# A minibinder across the strands of a Nocardioides calcium-binding protein

A tyrosine, offering both a ring to pack against and a hydroxyl for hydrogen bonds, lay at the centre of the site on this calcium-binding protein from Nocardioides. Around it ran short strands rich in histidine and aspartate, bordered by charged loops. A 93-residue minibinder covered this surface, and each trial altered the working design, the best found up to then. All structures and effects described here were computed predictions, not measurements.

Target sequence: MLGLVVATLVVTAGPAAARVVEGTAGNDHLDGKDSADVLRAKAGDDLLHAFPGHDRLYGGSGRDALYGGPGDDVLRGGGGRDHLSANEGNDVLHAGGNDFIDAGRNRDHVIVRRAKPGMEIHCAEGRDRLTFHGSHRGVKVIGCEKVRTVR

Starting binder: QKVRKRRGYLEVEIDGVKLDIFVGSSSYSFKRNRKRLLNGKPLFVSVMASAGWSLVRIENGEVEIIEKPEEISEELVRKAAEVLIRVLEELER

Folding the sequences together gives this model.
Amino acid sequence: MLGLVVATLVVTAGPAAARVVEGTAGNDHLDGKDSADVLRAKAGDDLLHAFPGHDRLYGGSGRDALYGGPGDDVLRGGGGRDHLSANEGNDVLHAGGNDFIDAGRNRDHVIVRRAKPGMEIHCAEGRDRLTFHGSHRGVKVIGCEKVRTVR
Amino acid sequence: QKVRKRRGYLEVEIDGVKLDIFVGSSSYSFKRNRKRLLNGKPLFVSVMASAGWSLVRIENGEVEIIEKPEEISEELVRKAAEVLIRVLEELER
Repeated sequence: MLGLVVATLVVTAGPAAARVVEGTAGNDHLDGKDSADVLRAKAGDDLLHAFPGHDRLYGGSGRDALYGGPGDDVLRGGGGRDHLSANEGNDVLHAGGNDFIDAGRNRDHVIVRRAKPGMEIHCAEGRDRLTFHGSHRGVKVIGCEKVRTVR
Repeated sequence: QKVRKRRGYLEVEIDGVKLDIFVGSSSYSFKRNRKRLLNGKPLFVSVMASAGWSLVRIENGEVEIIEKPEEISEELVRKAAEVLIRVLEELER
């Protein structure tokens, strides 16, 4: 299995604008910068590392690992089993399926749609909110202070 | 094995395999993750290889593999976690 090369694609939109980094259909490692970034990994089993900044991370399809870093970030795993790690900041995490979520520090909001057994949510440190849309049987929830279910 | 520290992750080669080791728990900084490690708090670590990433919990010095690609051996993932533990414990150097 040593034949695959992990590609990193960085797209710079200029000093004052949000930077957009797009992946390929293969397994990618996407890095942002210290500015506000948008990382879109697309298909494949990808790793997104946004660095500091107020970033938006989109895993796409496949097994993805999303690292927000410092700052107030928005993480969206997409399809497949994803690992969402928001790190520091007041983050918004959109999860589904059997994702593994580590909200990190500070006040985060984890929003779950279409949960499946095997999902595990660690709110860790801070006063975090967890909102389930619909059924969430078989979901492990650890350390979340405010949990609610909507329809 | 050669280890290069990047911002928020390690580049390492173990047994001929190139890996990126990401610490994604409560903080991406090595200093804060060292503090968590020494205080017995869990670290959730991604080990990225060309075949995909593995997820590891490190807590109280124990390494638990939560998941990995079939193509990646359990031994390789554990060696990667041990490299991270060593780096975090030796940060003052």

## The central strands

Trial 1 combined L19->F and S46->D. Binder L19 had no steady contact, while S46, on strand 4, hydrogen-bonded to target Y67 and H83. The variant ranked lower and could not be placed reliably. Burying a charge at position 46 may have been costly, although neither replacement was tested alone.

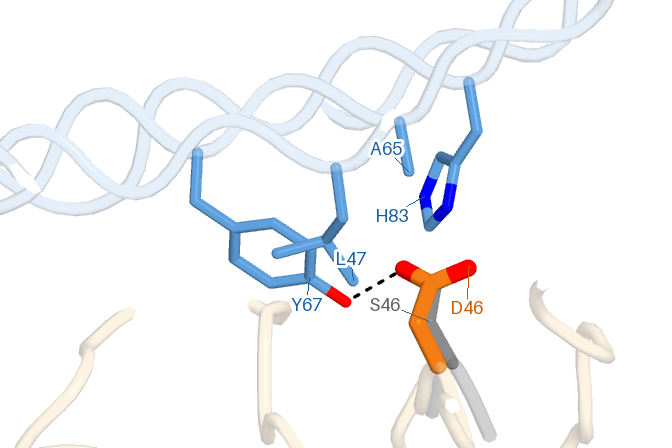
S46->D among target L47, A65, Y67 and H83, with the old side chain gray, the new one orange and target residues blue. Here and below, any dashes link polar atoms that lie close in one sampled model; the description keeps to bonds found in a majority of the models.

Trial 2 made S26->E and F44->Q. The binder's loop serine had grazed target N87 and E88, and its strand 4 phenylalanine had rested on target F100, D102 and H122. Predicted binding was about the same. Q44 exchanged that packing for a hydrogen bond to target H83, while E26 paired with target R105 but approached the like-charged E88. Gains and losses plausibly cancelled.

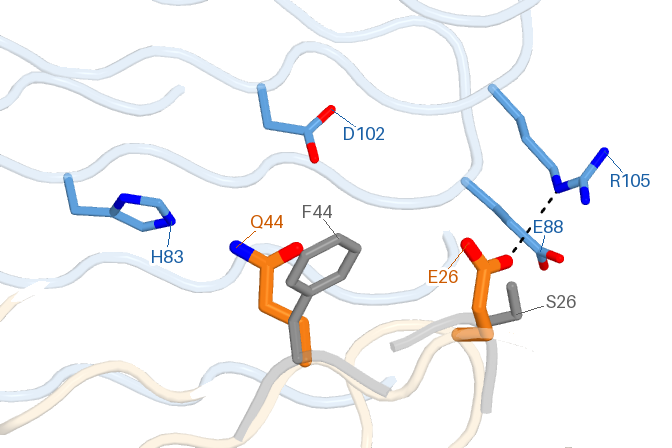
F44->Q and S26->E near target H83, E88, D102 and R105, with the old binder laid onto the new pose.

## The rim of the site

In trial 3, K5->R changed a strand 1 residue with no lasting target contact. The ranking hardly moved, and the arginine likewise found no partner.

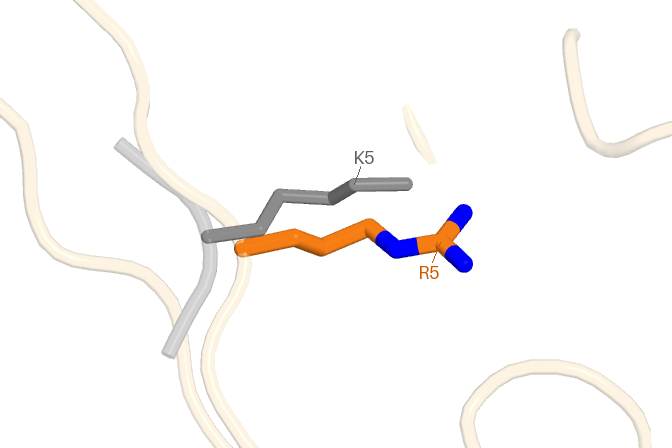
K5->R, with no target residue close enough to draw.

Trial 4 joined V23->I, in a loop skimming target Y67 and N87, with R32->A in helix 1. Binder R32 had formed a salt bridge with target E88 while lying near target R105. The pair was expected neither to help nor to hurt. I23 stayed peripheral and A32 made no steady contact, so relief of repulsion may have offset the lost bridge.

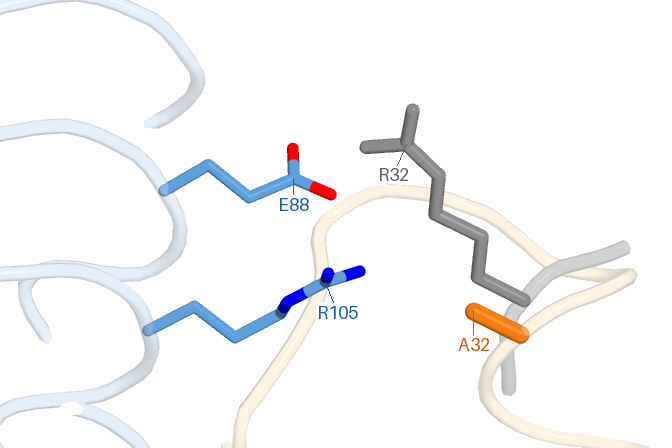
R32->A beside target E88 and R105.

Trial 5 introduced R7->H and S50->G into binder loops. R7 had bridged to target D34 and lain against F51 and P52, while S50 had made a backbone hydrogen bond with target N27. The variant ranked about level. Of these contacts only the packing on F51 survived, but binder Y28 gained a hydrogen bond and packing with target H49, perhaps in compensation.

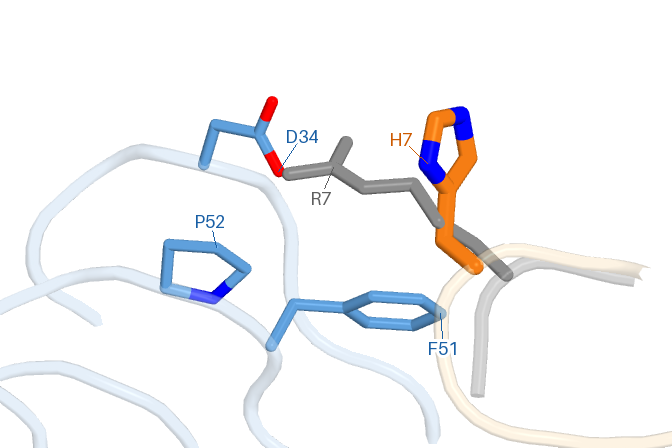
R7->H near target D34, F51 and P52.

## The aromatic patch and its charged borders

Trial 6 tested F44->H alone, replacing the binder ring that lay on target F100, D102 and H122. Predicted binding improved, and the variant became the working design. Histidine still packed against F100 and H122 and now hydrogen-bonded to D102, while binder Y28 gained contacts with target H49. Phenylalanine had offered packing and glutamine a hydrogen bond. Histidine probably suited this partly aromatic, partly acidic patch because it supplied both.

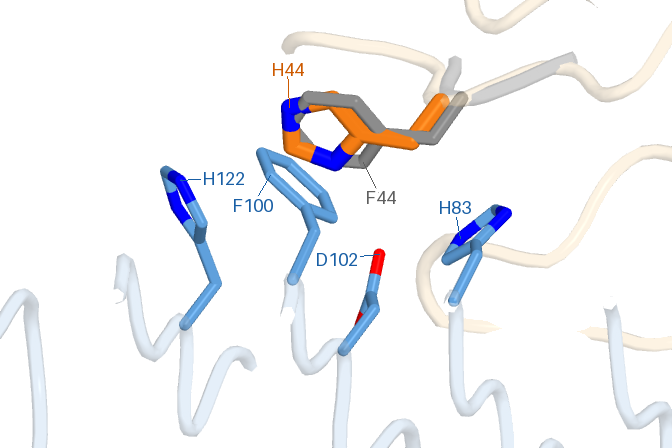
F44->H among target H83, F100, D102 and H122.

Trial 7 paired S26->R with W53->D. Binder S26 had leaned on target R105. W53, on strand 5, had hydrogen-bonded to target R63 and covered it along with D64, A65, D82 and H83. The variant ranked far lower, with no dependable pose. Putting a small carboxylate in place of a broad ring beside target aspartates was a likely cause, though R26 may have contributed.

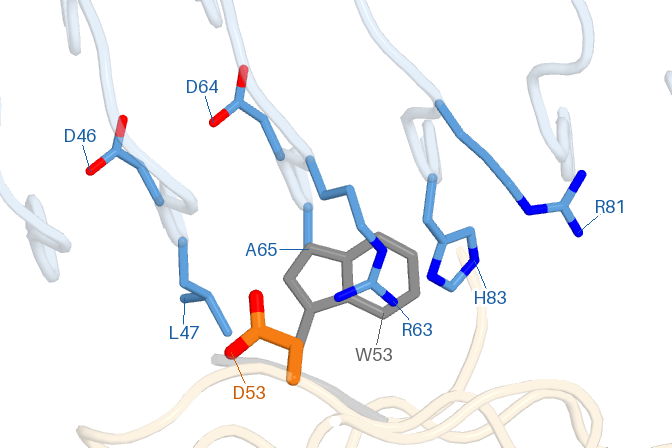
W53->D laid onto the earlier design's pose, near target D46, R63, D64, A65 and H83.

Trial 8 carried V23->T and E67->K. Binder V23 had only brushed target Y67 and N87, whereas E67, on strand 6, had formed salt bridges with target R63 and R81. Together the replacements were expected to hurt. T23 had no steady partner, K67 faced the positive R63, and binder H44 lost its bond to target D102. The charge reversal seemed the likelier cause.

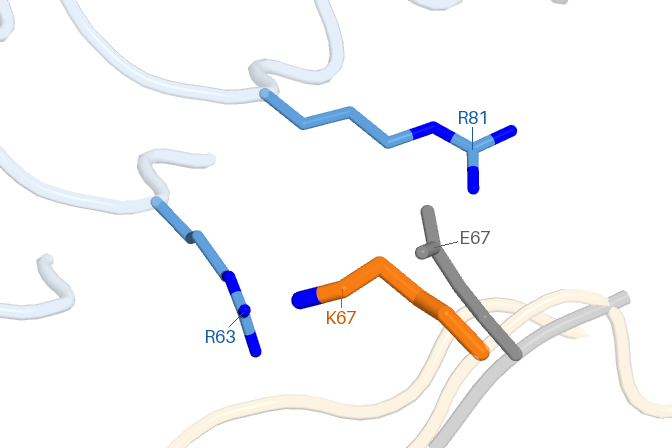
E67->K beside target R63 and R81.

In trial 9, R36->F replaced a helix 1 arginine that paired with target E125. Predicted binding was reduced. The phenylalanine scarcely reached target R105 and E125, and binder S27 and Y28 lost their hydrogen bonds to target E88 and H49. The ring apparently offered little in return for these polar contacts.

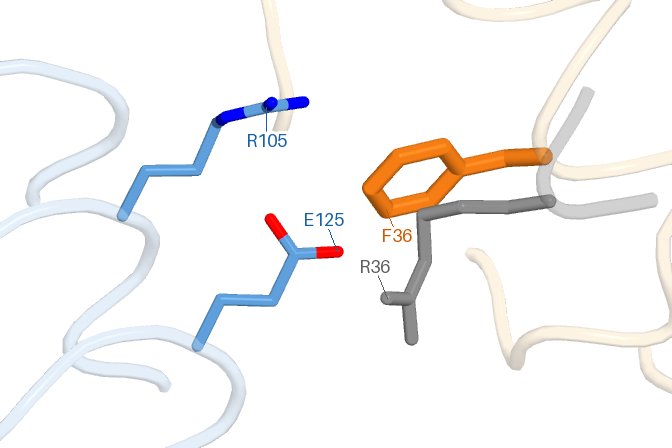
R36->F near target R105 and E125.

Trial 10 made W53->L and E67->D, changing the binder tryptophan spread over target R63, D64, A65, D82 and H83 and the glutamate bridging to target R63 and R81. The pair ranked higher and was carried forward. L53 kept the packing on R63, D64 and A65 and made a backbone hydrogen bond with target D45. D67 lay against both arginines and bridged to R63. Binder I66 and K68 added backbone hydrogen bonds with R81 and R63, respectively. Smaller side chains of similar character may have let this edge settle closer, but neither replacement could be credited separately.

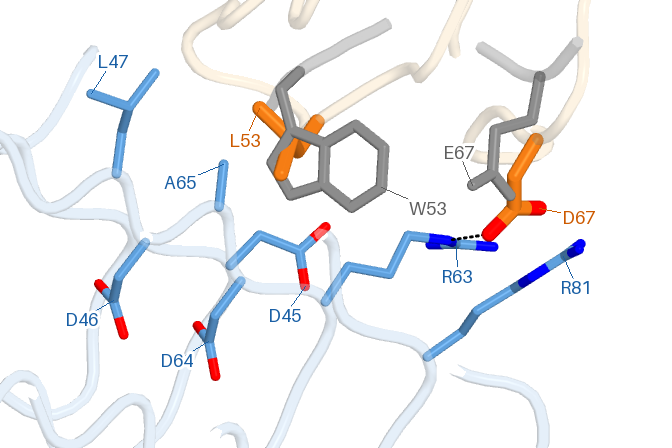
W53->L and E67->D near target D45, R63, D64, A65 and R81.

## The loops and adjoining strands

Trial 11 placed A49->S at a strand 4 position without steady target contact. Predicted binding stayed much the same. The serine also went unpartnered, although a few contacts shifted elsewhere.

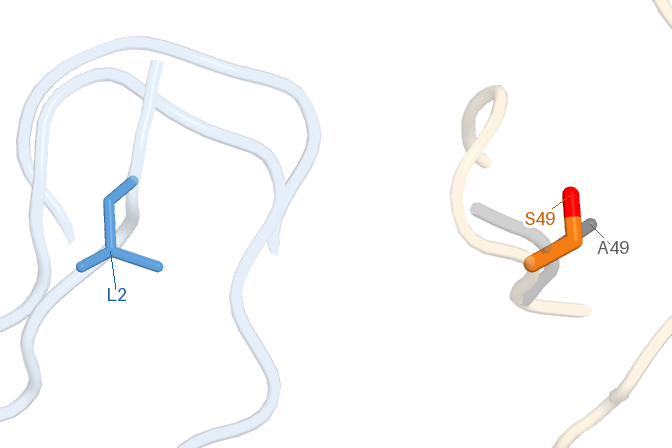
A49->S with target L2.

Trial 12 combined G8->H and S26->L. Binder G8 had grazed target H49, and S26 had lightly met target N87, E88, D102 and R105. The variant ranked below the working design. Yet H8 packed against target H49 and F51, and L26 against target G104 and E125. These added contacts did not explain the decline.

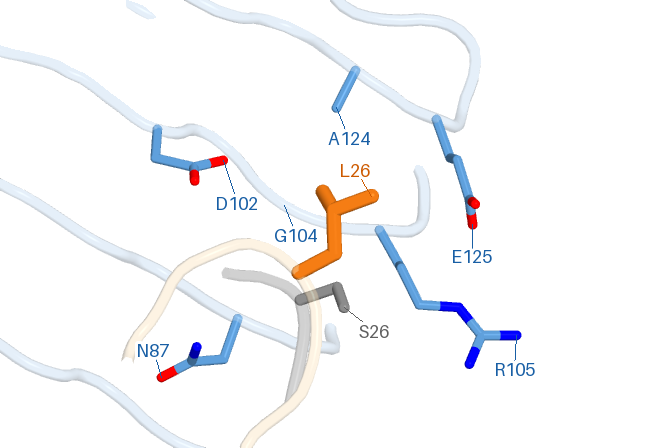
S26->L near target G104, R105, A124 and E125.

In trial 13, A49->E put a charge in place of the binder's unengaged alanine. The ranking was essentially unchanged. Like serine, glutamate made no lasting contact, suggesting that this position lay outside the interface.

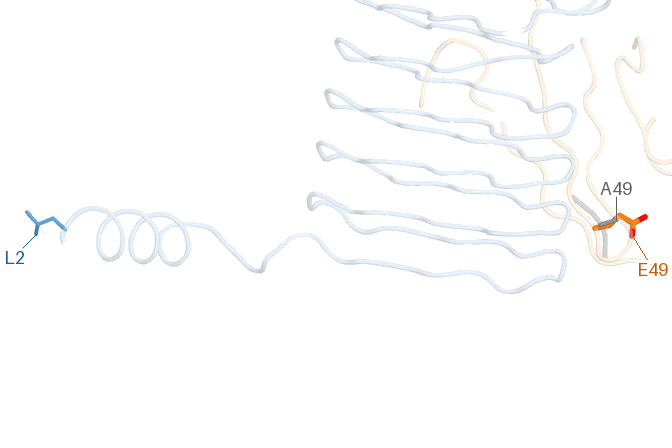
A49->E with target L2.

Trial 14 coupled D20->K with S26->L. Binder D20, on strand 3, had hydrogen-bonded to target H29, while S26 had only skimmed the region around target R105. Predicted binding improved, and both replacements entered the working design. K20 kept the bond to H29, and L26 rested on target G104 and R105. Binder Y28 gained packing on target F51 and P52, and binder R32 a bridge to target E88, although binder L53 and K68 lost backbone bonds. Since L26 also appeared in trial 12, the contrast suggested that K20 helped, that H8 hurt, or both.

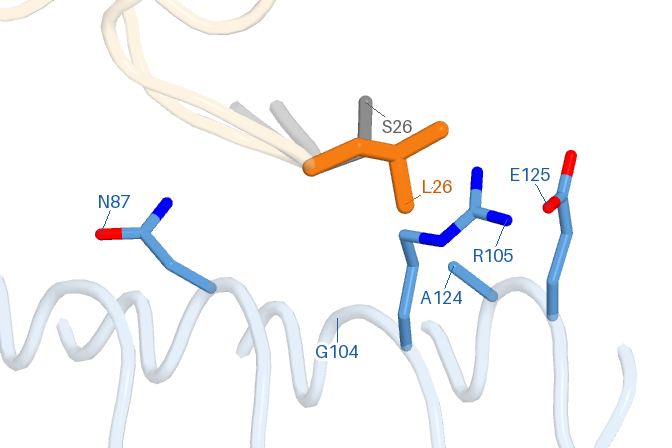
S26->L among target N87, G104, R105, A124 and E125.

Trial 15 changed two loop neighbours, R7->V and G8->Q. Binder R7 had paired with target D34 and lain on F51, while G8 had just reached target H49. Predicted binding fell sharply. The pose shifted, leaving V7 and Q8 with only glancing contacts around target V10, and binder H44 lost its bond to target D102. Losing the long arginine, the flexible glycine or both may have unsettled the loop.

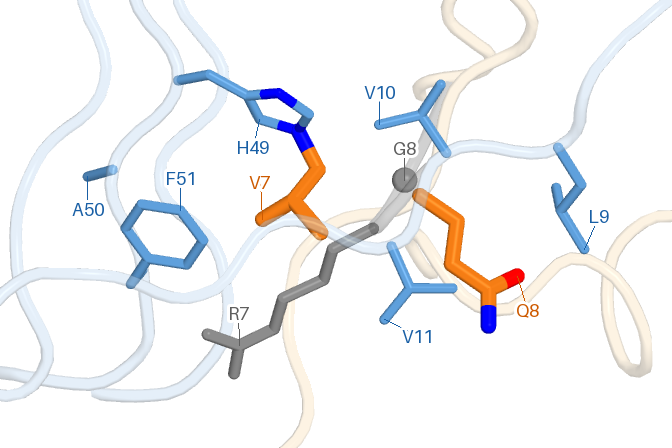
R7->V and G8->Q near target L9, V10, V11, H49 and F51, with the old binder laid onto the new pose.

Trial 16 brought together R7->Q and K68->R, replacing the binder's partner for target D34 and F51 and a loop lysine that brushed target R63. This combination was expected to hurt. Q7 retained F51 but not D34, R68 remained marginal, and binder R32 lost its bridge to target E88. The missing D34 bridge may have mattered, but could hardly be the whole explanation, since the histidine variant in trial 5 had lost it without penalty.

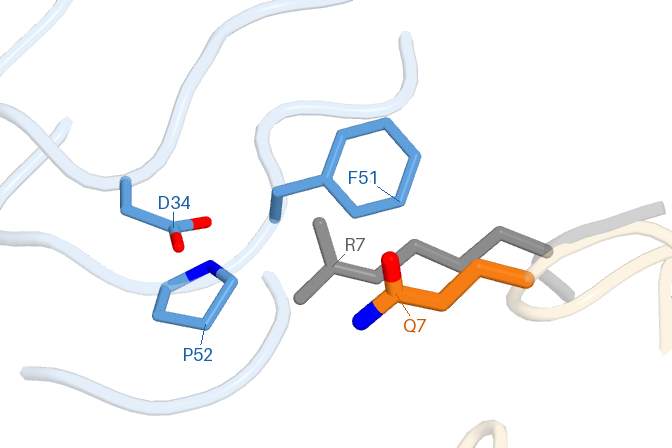
R7->Q beside target D34, F51 and P52.

Trial 17 made Y9->M and L26->M. Binder Y9, on strand 2, had packed against target H29, and L26 against target G104 and R105. The variant ranked lower. M9 still met H29, and M26 extended its reach to target A124 and E125, while binder M48 lost contact with H29. Flexible methionines may have cost more to hold in place, but the contacts gave no clear answer.

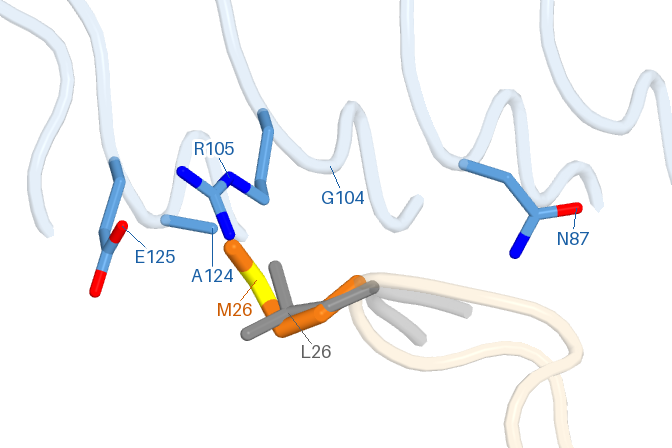
L26->M near target N87, G104, R105, A124 and E125.

## The whole interface

The best design was that of trial 14, which carried D20->K, S26->L, F44->H, W53->L and E67->D. It ranked far above the start, and its interface was predicted with confidence.

Final binder: QKVRKRRGYLEVEIDGVKLKIFVGSLSYSFKRNRKRLLNGKPLHVSVMASAGLSLVRIENGEVEIIDKPEEISEELVRKAAEVLIRVLEELER

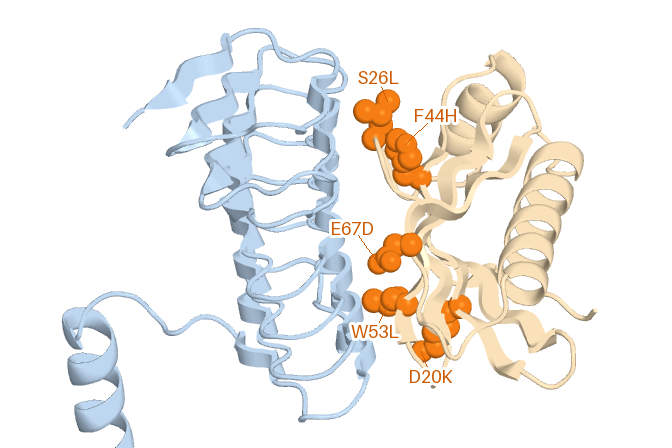
The final complex, with the target pale blue, the binder pale orange and side chains that differ from the start as orange spheres.

At the centre, the favored designs kept an aromatic binder F22 and a small, neutral S46 against target Y67. Binder Y28 covered target F51 and P52, and binder L55 and I66 lay on target F100, although these three, like F22, were never varied. The clearest single preference was for histidine at binder position 44, which combined ring packing with a hydrogen bond to target D102.

Toward the edges, where the evidence came mostly from paired replacements, the predictions favored leucine at binder position 53 with aspartate at 67, beside target R63 and R81. They also favored lysine at binder position 20 with leucine at 26, and keeping binder R7, G8, Y9 and R36, though R36 had no steady contact in the final model. Binder positions 5 and 49 tolerated the changes tried. The predictions disfavored designs with aspartate at 46 or 53, a positive charge at 67, phenylalanine at 36 or a larger residue at 8, and extra contacts alone did not ensure a higher rank.